# Reshaping an antibody interface against YiaG

The target is YiaG from Rhodospirillales, a DNA-binding transcriptional regulator of the XRE helix-turn-helix type. The site on it combines a helix bearing both positive and negative side chains with nearby strands and loops.

Target sequence: MLHYTDCGLENIYLANGYQVMETPYGKAVSVENARELHQRIGCDLVNGMPHLSGRQFRFLRAVMDMTQAELARPFGNDVQTIARWEKLSRVPKLANQLIRQIYLEHVGEKPSYTETVERVLSLPAAKPRLQYRDAGAGLWQQDIVAA

The binder is an antibody Fv with a heavy chain (HC) and a light chain (LC).

Starting design: VH: DVQLQESGPSLVKPSQTLSLTCSVTGDSITKDAWSWIRKFPGNRLEYMGYVDKHGGTYYNPSLKSRISITRDTSKNQYYLDLNSVTTEDTATYYCANGLFDYWGQGTLVTVSA VL: DIVLTQSPATLSVTPGNSVSLSCRASQSVYKDLHWYQQKSHESPRLLIKYVKTRESGIPSRFRGRGRGTRFRLSINSVETEDFGMYFCQQLYRTPNTFGGGTKLEIK

Structure prediction before any mutation:
Amino acid sequence: MLHYTDCGLENIYLANGYQVMETPYGKAVSVENARELHQRIGCDLVNGMPHLSGRQFRFLRAVMDMTQAELARPFGNDVQTIARWEKLSRVPKLANQLIRQIYLEHVGEKPSYTETVERVLSLPAAKPRLQYRDAGAGLWQQDIVAA
Amino acid sequence: DVQLQESGPSLVKPSQTLSLTCSVTGDSITKDAWSWIRKFPGNRLEYMGYVDKHGGTYYNPSLKSRISITRDTSKNQYYLDLNSVTTEDTATYYCANGLFDYWGQGTLVTVSA
Amino acid sequence: DIVLTQSPATLSVTPGNSVSLSCRASQSVYKDLHWYQQKSHESPRLLIKYVKTRESGIPSRFRGRGRGTRFRLSINSVETEDFGMYFCQQLYRTPNTFGGGTKLEIK
């Protein structure tokens, strides 16, 4: 079990699919198919979290390979506003909704705005942690662990 | 080409342990994850669990304390043990790799007094 | 667990006609929906991965579509070798789950 913090989030855990190595500069972590893992985490954030933190907002932007300036354009905000949001414990309501739409479009989904809003409003309280498991060859799954 | 073949008893008595072997040829089992799946009468498929390329395991919670999956890298084999079986465990058992693109032929195991 | 509901349970078709098989998930599985064919006395065979990507050697008459919770497998101009069981599977969330299957049989 690894507490995976290299992605910039505090609540991500990996059951397998990683390797910890000792280096002259400290411990290093290698993750199987990290790009697929990050995309999976992003999908779970936009569809499973009733609210997004600034760290989660920054993570979604990073997964889309967008700069703060590039994201500012569709938001109609300046870069400094994006940067400030990424430091908040909870991003503004409209920013929360718009980044979900942008992210879902990025991964090839085409949800309606109304459907996305209704789904998010019906979400239960967020789980305290997200756990992932590599089912083989870097095929990452959301890992549901019984309490 | 990777090939998988299940082997083990075709008849097991209730309360006993069902033990199966999957023999893998064509590649080392250390390079992939290896799964067990079963198909009940009536065509219902159930994913049972796997052993990963580092020897770690995952088990379907429905089978919790009853299931064990192990491997022997020197024999290139992996194993299923299912404890305390009942007639509801009668099924065809398949081995497969982690991406499910290679499957064994399947072996029917009947649990009967 | 994510439940996959396949319909119809049985589908009778004359060779040469086209069919469409349904798979509905109890919650979104995004693109992690895969289709298998199982003929009598054979093991399951992966047909389509990630909703629409055909596995190597799978004929183009097999096509998948869908997103989220609703998925379909289409077979254009069914051939005699296509008869058998078809299963959908999700790999999004543990445990992996399969649909109940659709039996494709000759009319």
């Amino acid at each position: 079990m690894l507490h995976y913090t290299d992605c910039g989030l505090e609540n991500i855990y990996l059951a397998n699919g990683y390797q910890v190595m000792e280096t002259p500069y400290g411990k290093a972590v290698s993750v199987e198919n990290a790009r697929e893992l990050h995309q999976r985490i992003g999908c779970d954030l936009v569809n499973g979290m009733p609210h997004l933190s600034g760290r989660q907002f920054r993570f979604l932007r990073a997964v889309m390979d967008m700069t703060q300036a590039e994201l500012a354009r569709p938001f109609g905000n300046d870069v400094q506003t994006i940067a400030r949001w990424e430091k908040l414990s909870r991003v503004p309501k409209l920013a929360n909704q718009l980044i979900r739409q942008i992210y879902l479009e990025h991964v090839g989904e085409k949800p309606s705005y109304t459907e996305t809003v209704e789904r998010v409003l019906s979400l239960p309280a967020a789980k305290p942690r997200l756990q992932y498991r590599d089912a083989g060859a870097g095929l990452w799954q959301q890992d549901i662990v019984a309490a | 080409d990777v090939q998988l073949q299940e082997s083990g008893p075709s008849l097991v008595k209730p309360s006993q342990t069902l033990s199966l072997t999957c023999s893998v040829t064509g590649d080392s089992i250390t390079k992939d994850a290896w799964s067990w799946i079963r198909k009940f009468p009536g065509n219902r498929l159930e994913y049972m669990g796997y052993v990963d390329k580092h020897g770690g395991t995952y088990y379907n919670p429905s089978l919790k304390s009853r299931i064990s999956i192990t491997r022997d890298t020197s024999k290139n084999q992996y194993y299923l043990d299912l404890n305390s079986v009942t007639t509801e465990d009668t099924a065809t058992y398949y081995c497969a790799n982690g991406l499910f693109d290679y499957w064994g032929q399947g072996t029917l195991v009947t649990v009967s007094a | 667990d994510i439940v996959l509901t396949q319909s119809p349970a049985t589908l009778s078709v004359t060779p040469g006609n086209s069919v469409s098989l349904s798979c509905r998930a109890s919650q979104s599985v995004y693109k992690d929906l895969h289709w298998y064919q199982q003929k009598s006395h054979e093991s399951p065979r992966l047909l389509i991965k990630y909703v629409k990507t055909r596995e190597s050697g799978i004929p183009s008459r097999f096509r998948g579509r869908g997103r989220g919770t609703r998925f379909r497998l289409s077979i254009n101009s069914v051939e005699t070798e296509d008869f058998g069981m078809y299963f959908c599977q999700q790999l999004y969330r543990t445990p992996n789950t399969f649909g109940g299957g659709t039996k494709l049989e000759i009319k």

Numbering is sequential along each chain. Binder residues are marked HC or LC, and unmarked residues belong to the target. Every structure and outcome here is computed, and none is measured.

## Step 1: LC tyrosine 30 to glutamine, LC aspartate 32 to isoleucine

With these changes, engagement with the target is predicted to improve. LC Tyr30 lies against Cys43 and Asn47, whereas the glutamine hydrogen bonds to Arg40. LC Asp32 forms a salt bridge with Arg40, while the isoleucine only grazes Arg40 and Leu139.

An exposed salt bridge can be worth little, because both charges must shed water to pair, and a nonpolar residue may better suit the neighborhood of Leu139. Neither change can be credited alone. Both enter the current lead.

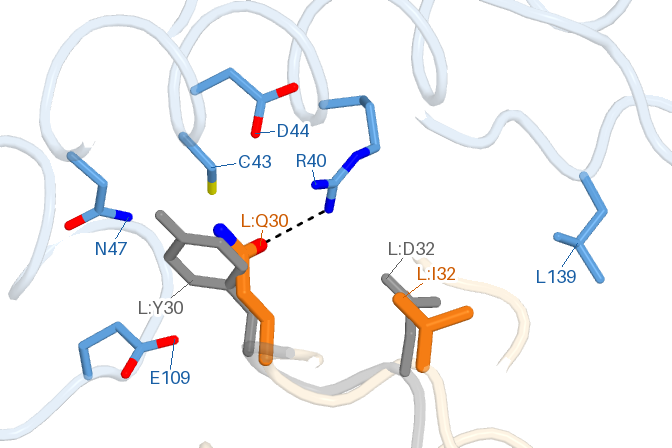
LC tyrosine 30 to glutamine and LC aspartate 32 to isoleucine, with old side chains gray, new ones orange, and target residues including Arg40, Cys43 and Leu139 blue. The close-ups each come from a single predicted structure, whose polar contacts are dashed; only those that persist from model to model count as bonds in the text.

## Step 2: HC alanine 33 to valine, LC tyrosine 92 to arginine

Against the current lead, the predicted advantage goes to the variant. HC Ala33 scarcely reaches Ala135 and Gly136, and the larger valine settles against them. LC Arg92 turns the tyrosine's hydrogen bond with Asp44 into a salt bridge and keeps the backbone pairing with Gln142. It also bonds to the backbone of Arg40, though this brings like charges close. LC Arg93 gains its own salt bridge to Asp44.

Closer packing, charge pairing or both may explain the gain. Both changes carry forward.

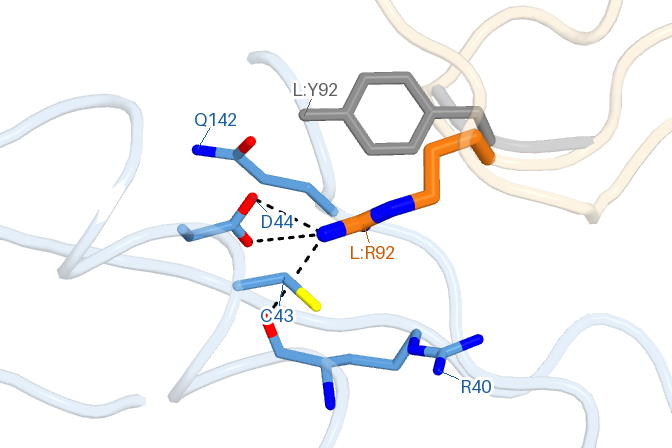
LC tyrosine 92 to arginine, with target Arg40, Asp44 and Gln142.

## Step 3: HC valine 33 to asparagine, LC glutamine 30 to lysine, LC threonine 94 to methionine

This set is predicted to reduce binding sharply. In the current lead, HC Val33 covers Ala135 and Gly136, LC Gln30 touches Cys43, and LC Thr94 hydrogen bonds to Asp143 and the backbones of Gln142 and Ile144.

The variant cannot be placed reliably, so its contacts are unknown. Losing the threonine hydroxyl is one plausible cause, and putting a polar amide in place of valine is another. The current lead stands.

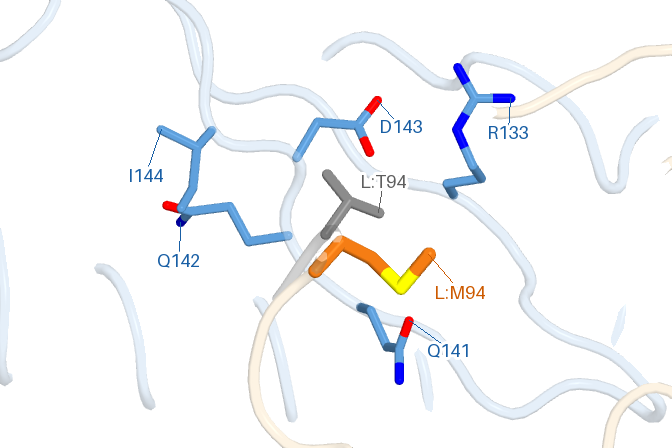
LC threonine 94 to methionine, with target Gln142, Asp143 and Ile144.

## Step 4: HC glycine 56 to valine, LC glutamine 30 to tyrosine, LC arginine 92 to threonine

The computed binding call is a gain. HC Val56 rests against Asn16, where glycine makes no lasting contact. The restored LC Tyr30 keeps the glutamine's contact with Cys43, lies along Arg40, and hydrogen bonds to Asp44 and the Cys43 backbone. LC Thr92 gives up the salt bridge to Asp44, but its backbone bonds to Arg40 and Gln142.

The added contacts appear to outweigh that loss and some lost packing at Arg133, Glu109 and Gln142. The return of LC Tyr30 shows why a residue discarded within a successful pair need not be a liability. All three changes join the current lead.

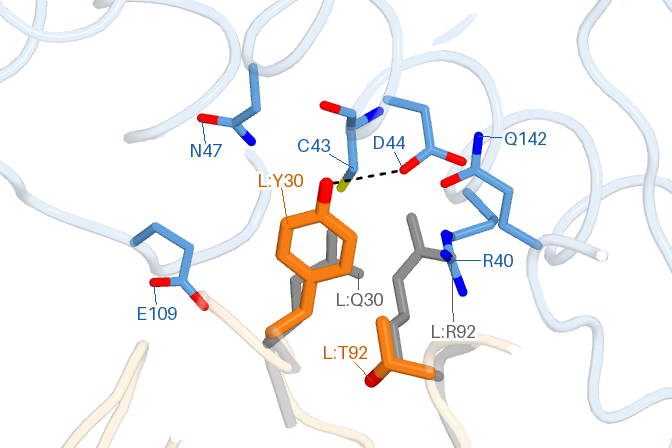
LC arginine 92 to threonine and LC glutamine 30 to tyrosine, with target Arg40, Cys43, Asp44 and Gln142.

## Step 5: HC threonine 57 to glutamate, HC tyrosine 58 to glutamine

If the binder takes on this pair, engagement is expected to be badly impaired. HC Thr57 bonds to Arg133 through its backbone, but glutamate hardly reaches that residue despite their opposite charges. HC Gln58 still touches Arg133, without the tyrosine's broad ring.

Nearby, HC Tyr50 loses its bonds to Asn16 and Asp134, and HC Lys53 its salt bridge to Glu32, suggesting that the whole loop sits less well. Neither change is kept.

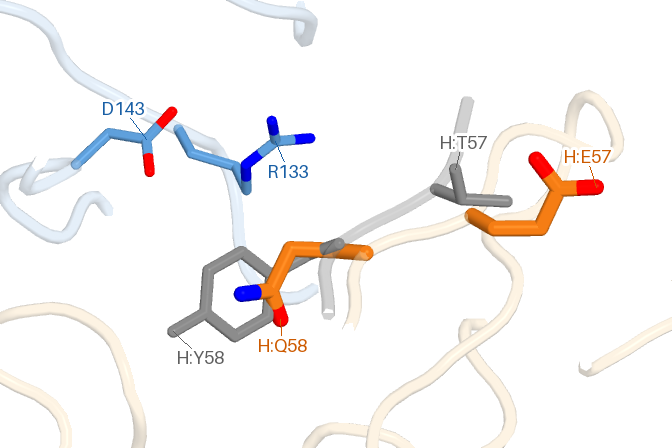
HC tyrosine 58 to glutamine and HC threonine 57 to glutamate, with target Arg133 and Asp143.

## Step 6: LC tyrosine 30 to glutamate, LC tyrosine 50 to phenylalanine

The modelled comparison strongly favors the current lead, which stays. LC Glu30 keeps none of the tyrosine's contacts with the helix, perhaps because it is shorter and repelled by Asp44. LC Tyr50 lies against Leu139, whereas the phenylalanine meets Met21, Ala28 and Val29. Such different partners for so similar a ring suggest that the binder has shifted.

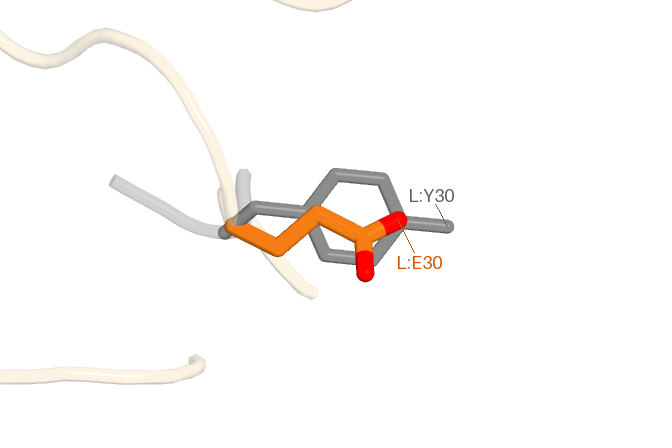
LC tyrosine 30 to glutamate, with the old binder laid onto the new pose and no target residue near enough to draw.

## Step 7: HC histidine 54 to glycine, LC arginine 93 to threonine

These changes are predicted to do little to binding. HC His54 only brushes Gln19, so glycine gives up little directly. LC Thr93 keeps the arginine's contact with Ile144 but loses its salt bridge to Asp44 and bond to Gln142. In exchange, a hydrogen bond to Arg40 replaces a close approach of like charges.

These effects may cancel, even with the salt bridge from HC Lys53 to Glu32 gone. The current lead is retained.

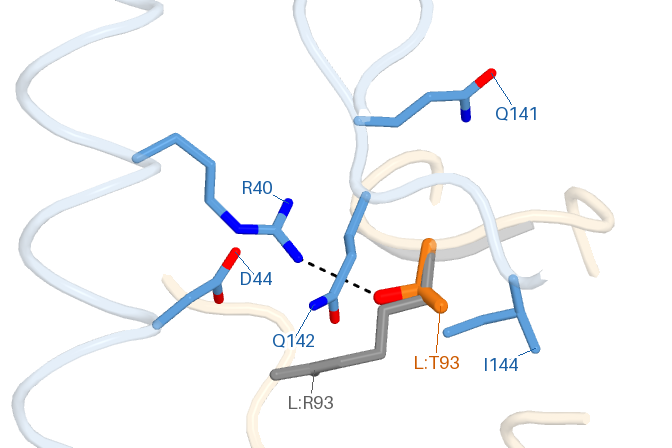
LC arginine 93 to threonine, with target Arg40, Asp44, Gln142 and Ile144.

## Step 8: HC valine 56 to asparagine, HC tyrosine 58 to glutamate

The predicted call is a large loss. HC Val56 and HC Tyr58 lie against Asn16 and Arg133 respectively, and their polar replacements yield no trustworthy complex. As in step 5, offering Arg133 an acid does not appear to make up for what is removed. The pair is dropped.

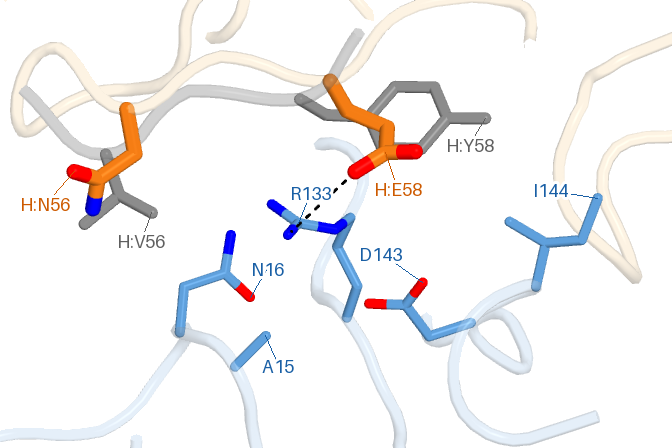
HC tyrosine 58 to glutamate and HC valine 56 to asparagine, with target Asn16, Arg133 and Asp143.

## Step 9: HC leucine 99 to glycine, LC threonine 92 to arginine

With this pair, engagement is expected to be roughly preserved. Glycine abandons the leucine's contacts with Gly136, Ala137 and Leu139. LC Arg92 keeps the backbone pairing with Gln142 and regains its salt bridge to Asp44, but LC Arg93 loses its own.

Either the leucine contributes little, or new contacts such as HC Tyr50 against Ala135 compensate. The current lead is unchanged.

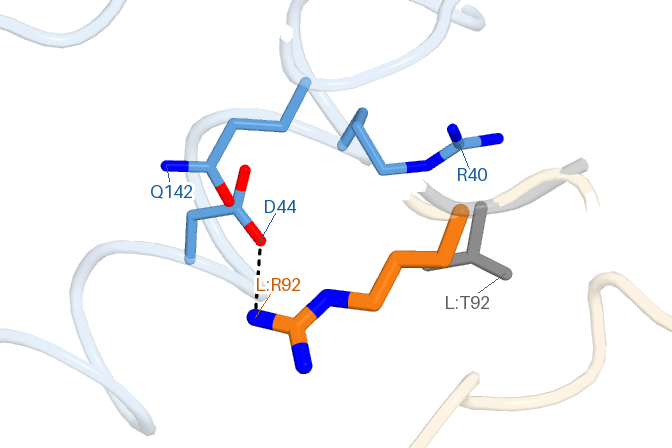
LC threonine 92 to arginine, with target Arg40, Asp44 and Gln142.

## Step 10: HC tyrosine 50 to arginine, HC tyrosine 58 to proline

The current lead holds a wide predicted advantage and remains in place. HC Tyr50 hydrogen bonds to Asn16, Arg133 and the Asp134 backbone. Arginine instead touches Ala135 and bonds to Gln141, while placing positive charge beside Arg133. HC Pro58 still meets Arg133, but proline lacks a backbone NH and may distort the local structure. HC Val33 and HC Lys53 also lose contacts, which points to a wider disturbance.

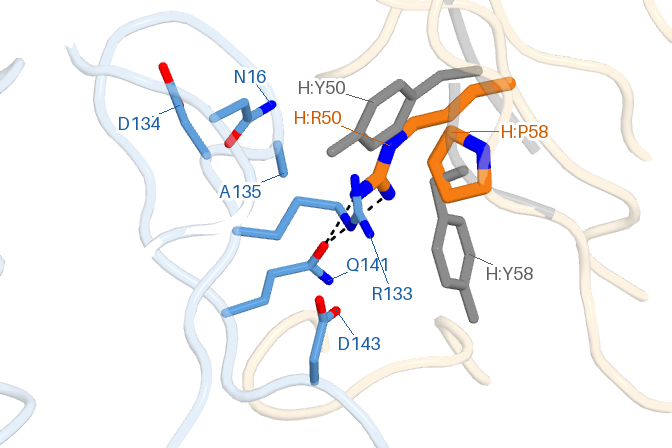
HC tyrosine 50 to arginine and HC tyrosine 58 to proline, with target Asn16, Arg133, Asp134 and Gln141.

## Step 11: HC valine 56 to alanine, HC tyrosine 58 to proline, LC leucine 91 to isoleucine

Here the prediction is greatly reduced binding. The original residues contact Asn16, Arg133 and Leu139 respectively, and the variant's placement is too uncertain to show what replaces those contacts. Every variant lacking HC Tyr58 fares much worse, which suggests that its ring matters, although it is never changed alone. Nothing carries forward.

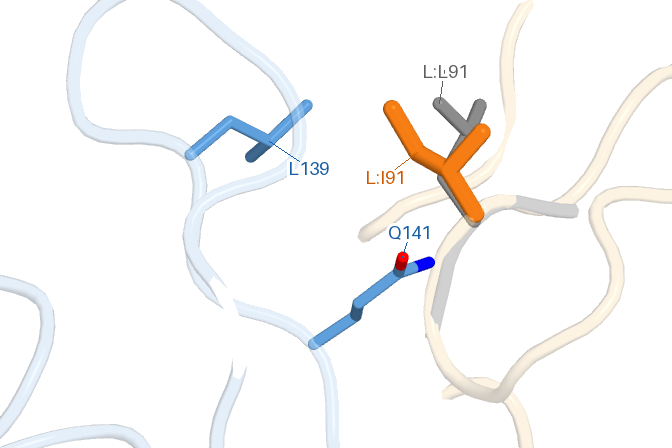
LC leucine 91 to isoleucine, with target Leu139 and Gln141.

## Step 12: LC tyrosine 30 to valine, LC leucine 91 to threonine, LC threonine 92 to histidine

The computed call is a heavy loss. LC Val30 only skims Asn47, giving up the tyrosine's hold on the helix. LC Thr91 keeps the backbone bond to Gln141 but no longer presses against Leu139, and neither do LC Ile32 and LC Tyr50. LC His92 adds packing and hydrogen bonding at Arg40, apparently too little to compensate. The current lead stands.

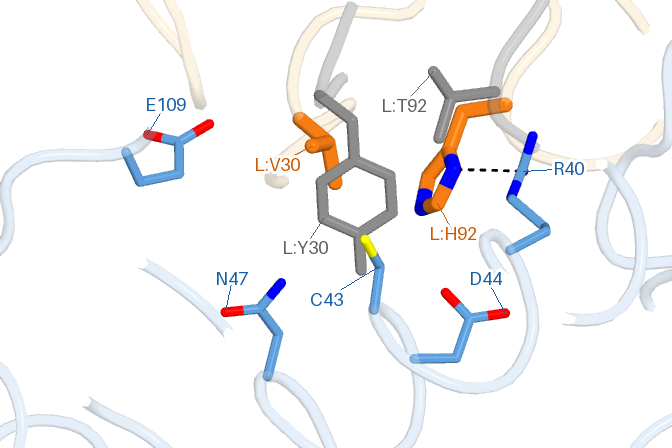
LC threonine 92 to histidine and LC tyrosine 30 to valine, with target Arg40, Cys43, Asp44 and Asn47.

## Step 13: LC isoleucine 32 to phenylalanine, LC threonine 94 to glutamine

If the binder adopts these changes, engagement is predicted to suffer severely. LC Ile32 sits against Leu139, and LC Thr94 fits along Gln141 to Ile144. Both replacements are larger and might crowd these spots, but no dependable structure emerges to confirm it. Both are set aside.

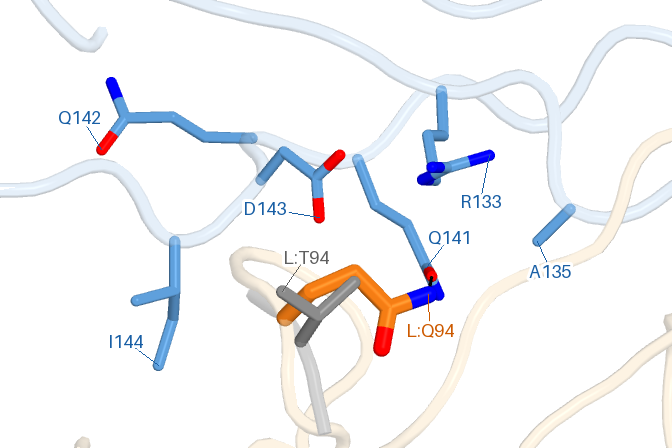
LC threonine 94 to glutamine, with target Gln141, Gln142, Asp143 and Ile144.

## Step 14: LC tyrosine 30 to histidine, LC leucine 91 to arginine

The predicted advantage goes to the current lead. LC His30 still touches Cys43 but lacks the tyrosine's hydrogen bonds and its contact with Arg40. LC Arg91 preserves the leucine's backbone bond to Gln141 and its contact with Leu139, probably through the nonpolar stem of the side chain. This retained packing may explain why the loss is milder than in step 12. Neither change is kept.

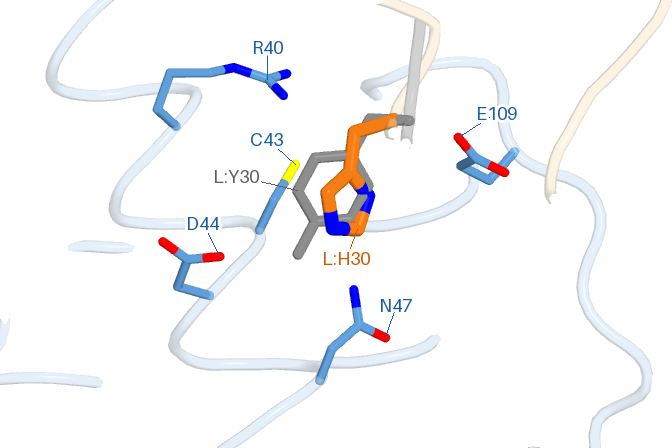
LC tyrosine 30 to histidine, with target Arg40, Cys43 and Asp44.

## The resulting design

The best design comes from step 4 and is predicted to bind far better than the start, with a confidently modelled interface. Its net changes are HC alanine 33 to valine, HC glycine 56 to valine, LC aspartate 32 to isoleucine and LC tyrosine 92 to threonine.

Final design: VH: DVQLQESGPSLVKPSQTLSLTCSVTGDSITKDVWSWIRKFPGNRLEYMGYVDKHGVTYYNPSLKSRISITRDTSKNQYYLDLNSVTTEDTATYYCANGLFDYWGQGTLVTVSA VL: DIVLTQSPATLSVTPGNSVSLSCRASQSVYKILHWYQQKSHESPRLLIKYVKTRESGIPSRFRGRGRGTRFRLSINSVETEDFGMYFCQQLTRTPNTFGGGTKLEIK

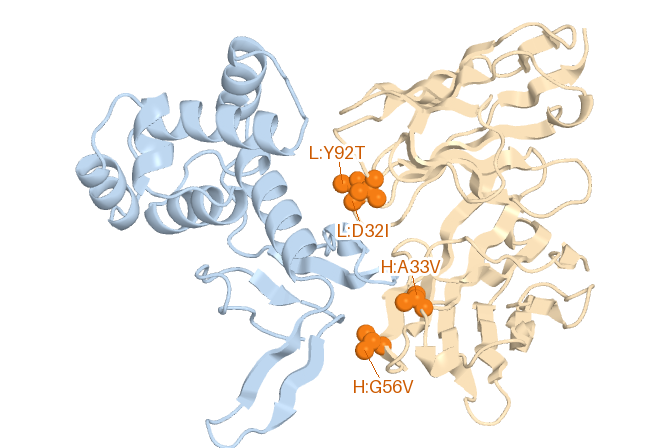
The whole final complex, with the target pale blue, the binder pale orange, and side chains that differ from the start as orange spheres.

## What this target wants

Because changes always come in groups, each preference is an inference. The predictions favor tyrosines that supply both surface and, where needed, hydrogen bonds: LC Tyr30 along the helix, and HC Tyr50 and HC Tyr58 around Arg133. They favor nonpolar packing from LC Ile32, LC Tyr50 and LC Leu91 around Leu139, with HC Val33 over Ala135 and Gly136 and HC Val56 beside Asn16. LC residues 91 to 94 hold the stretch from Gln141 to Ile144 largely through backbone bonds, with a small, hydroxyl-bearing threonine preferred at LC 94.

Threonine and arginine both appear acceptable at LC 92 and LC 93, as does glycine at HC 54 and HC 99, in the combinations tried. The predictions argue against trading the interface tyrosines for acids or proline, placing positive charge beside Arg133, uncovering Leu139, or lengthening the side chain at LC 94.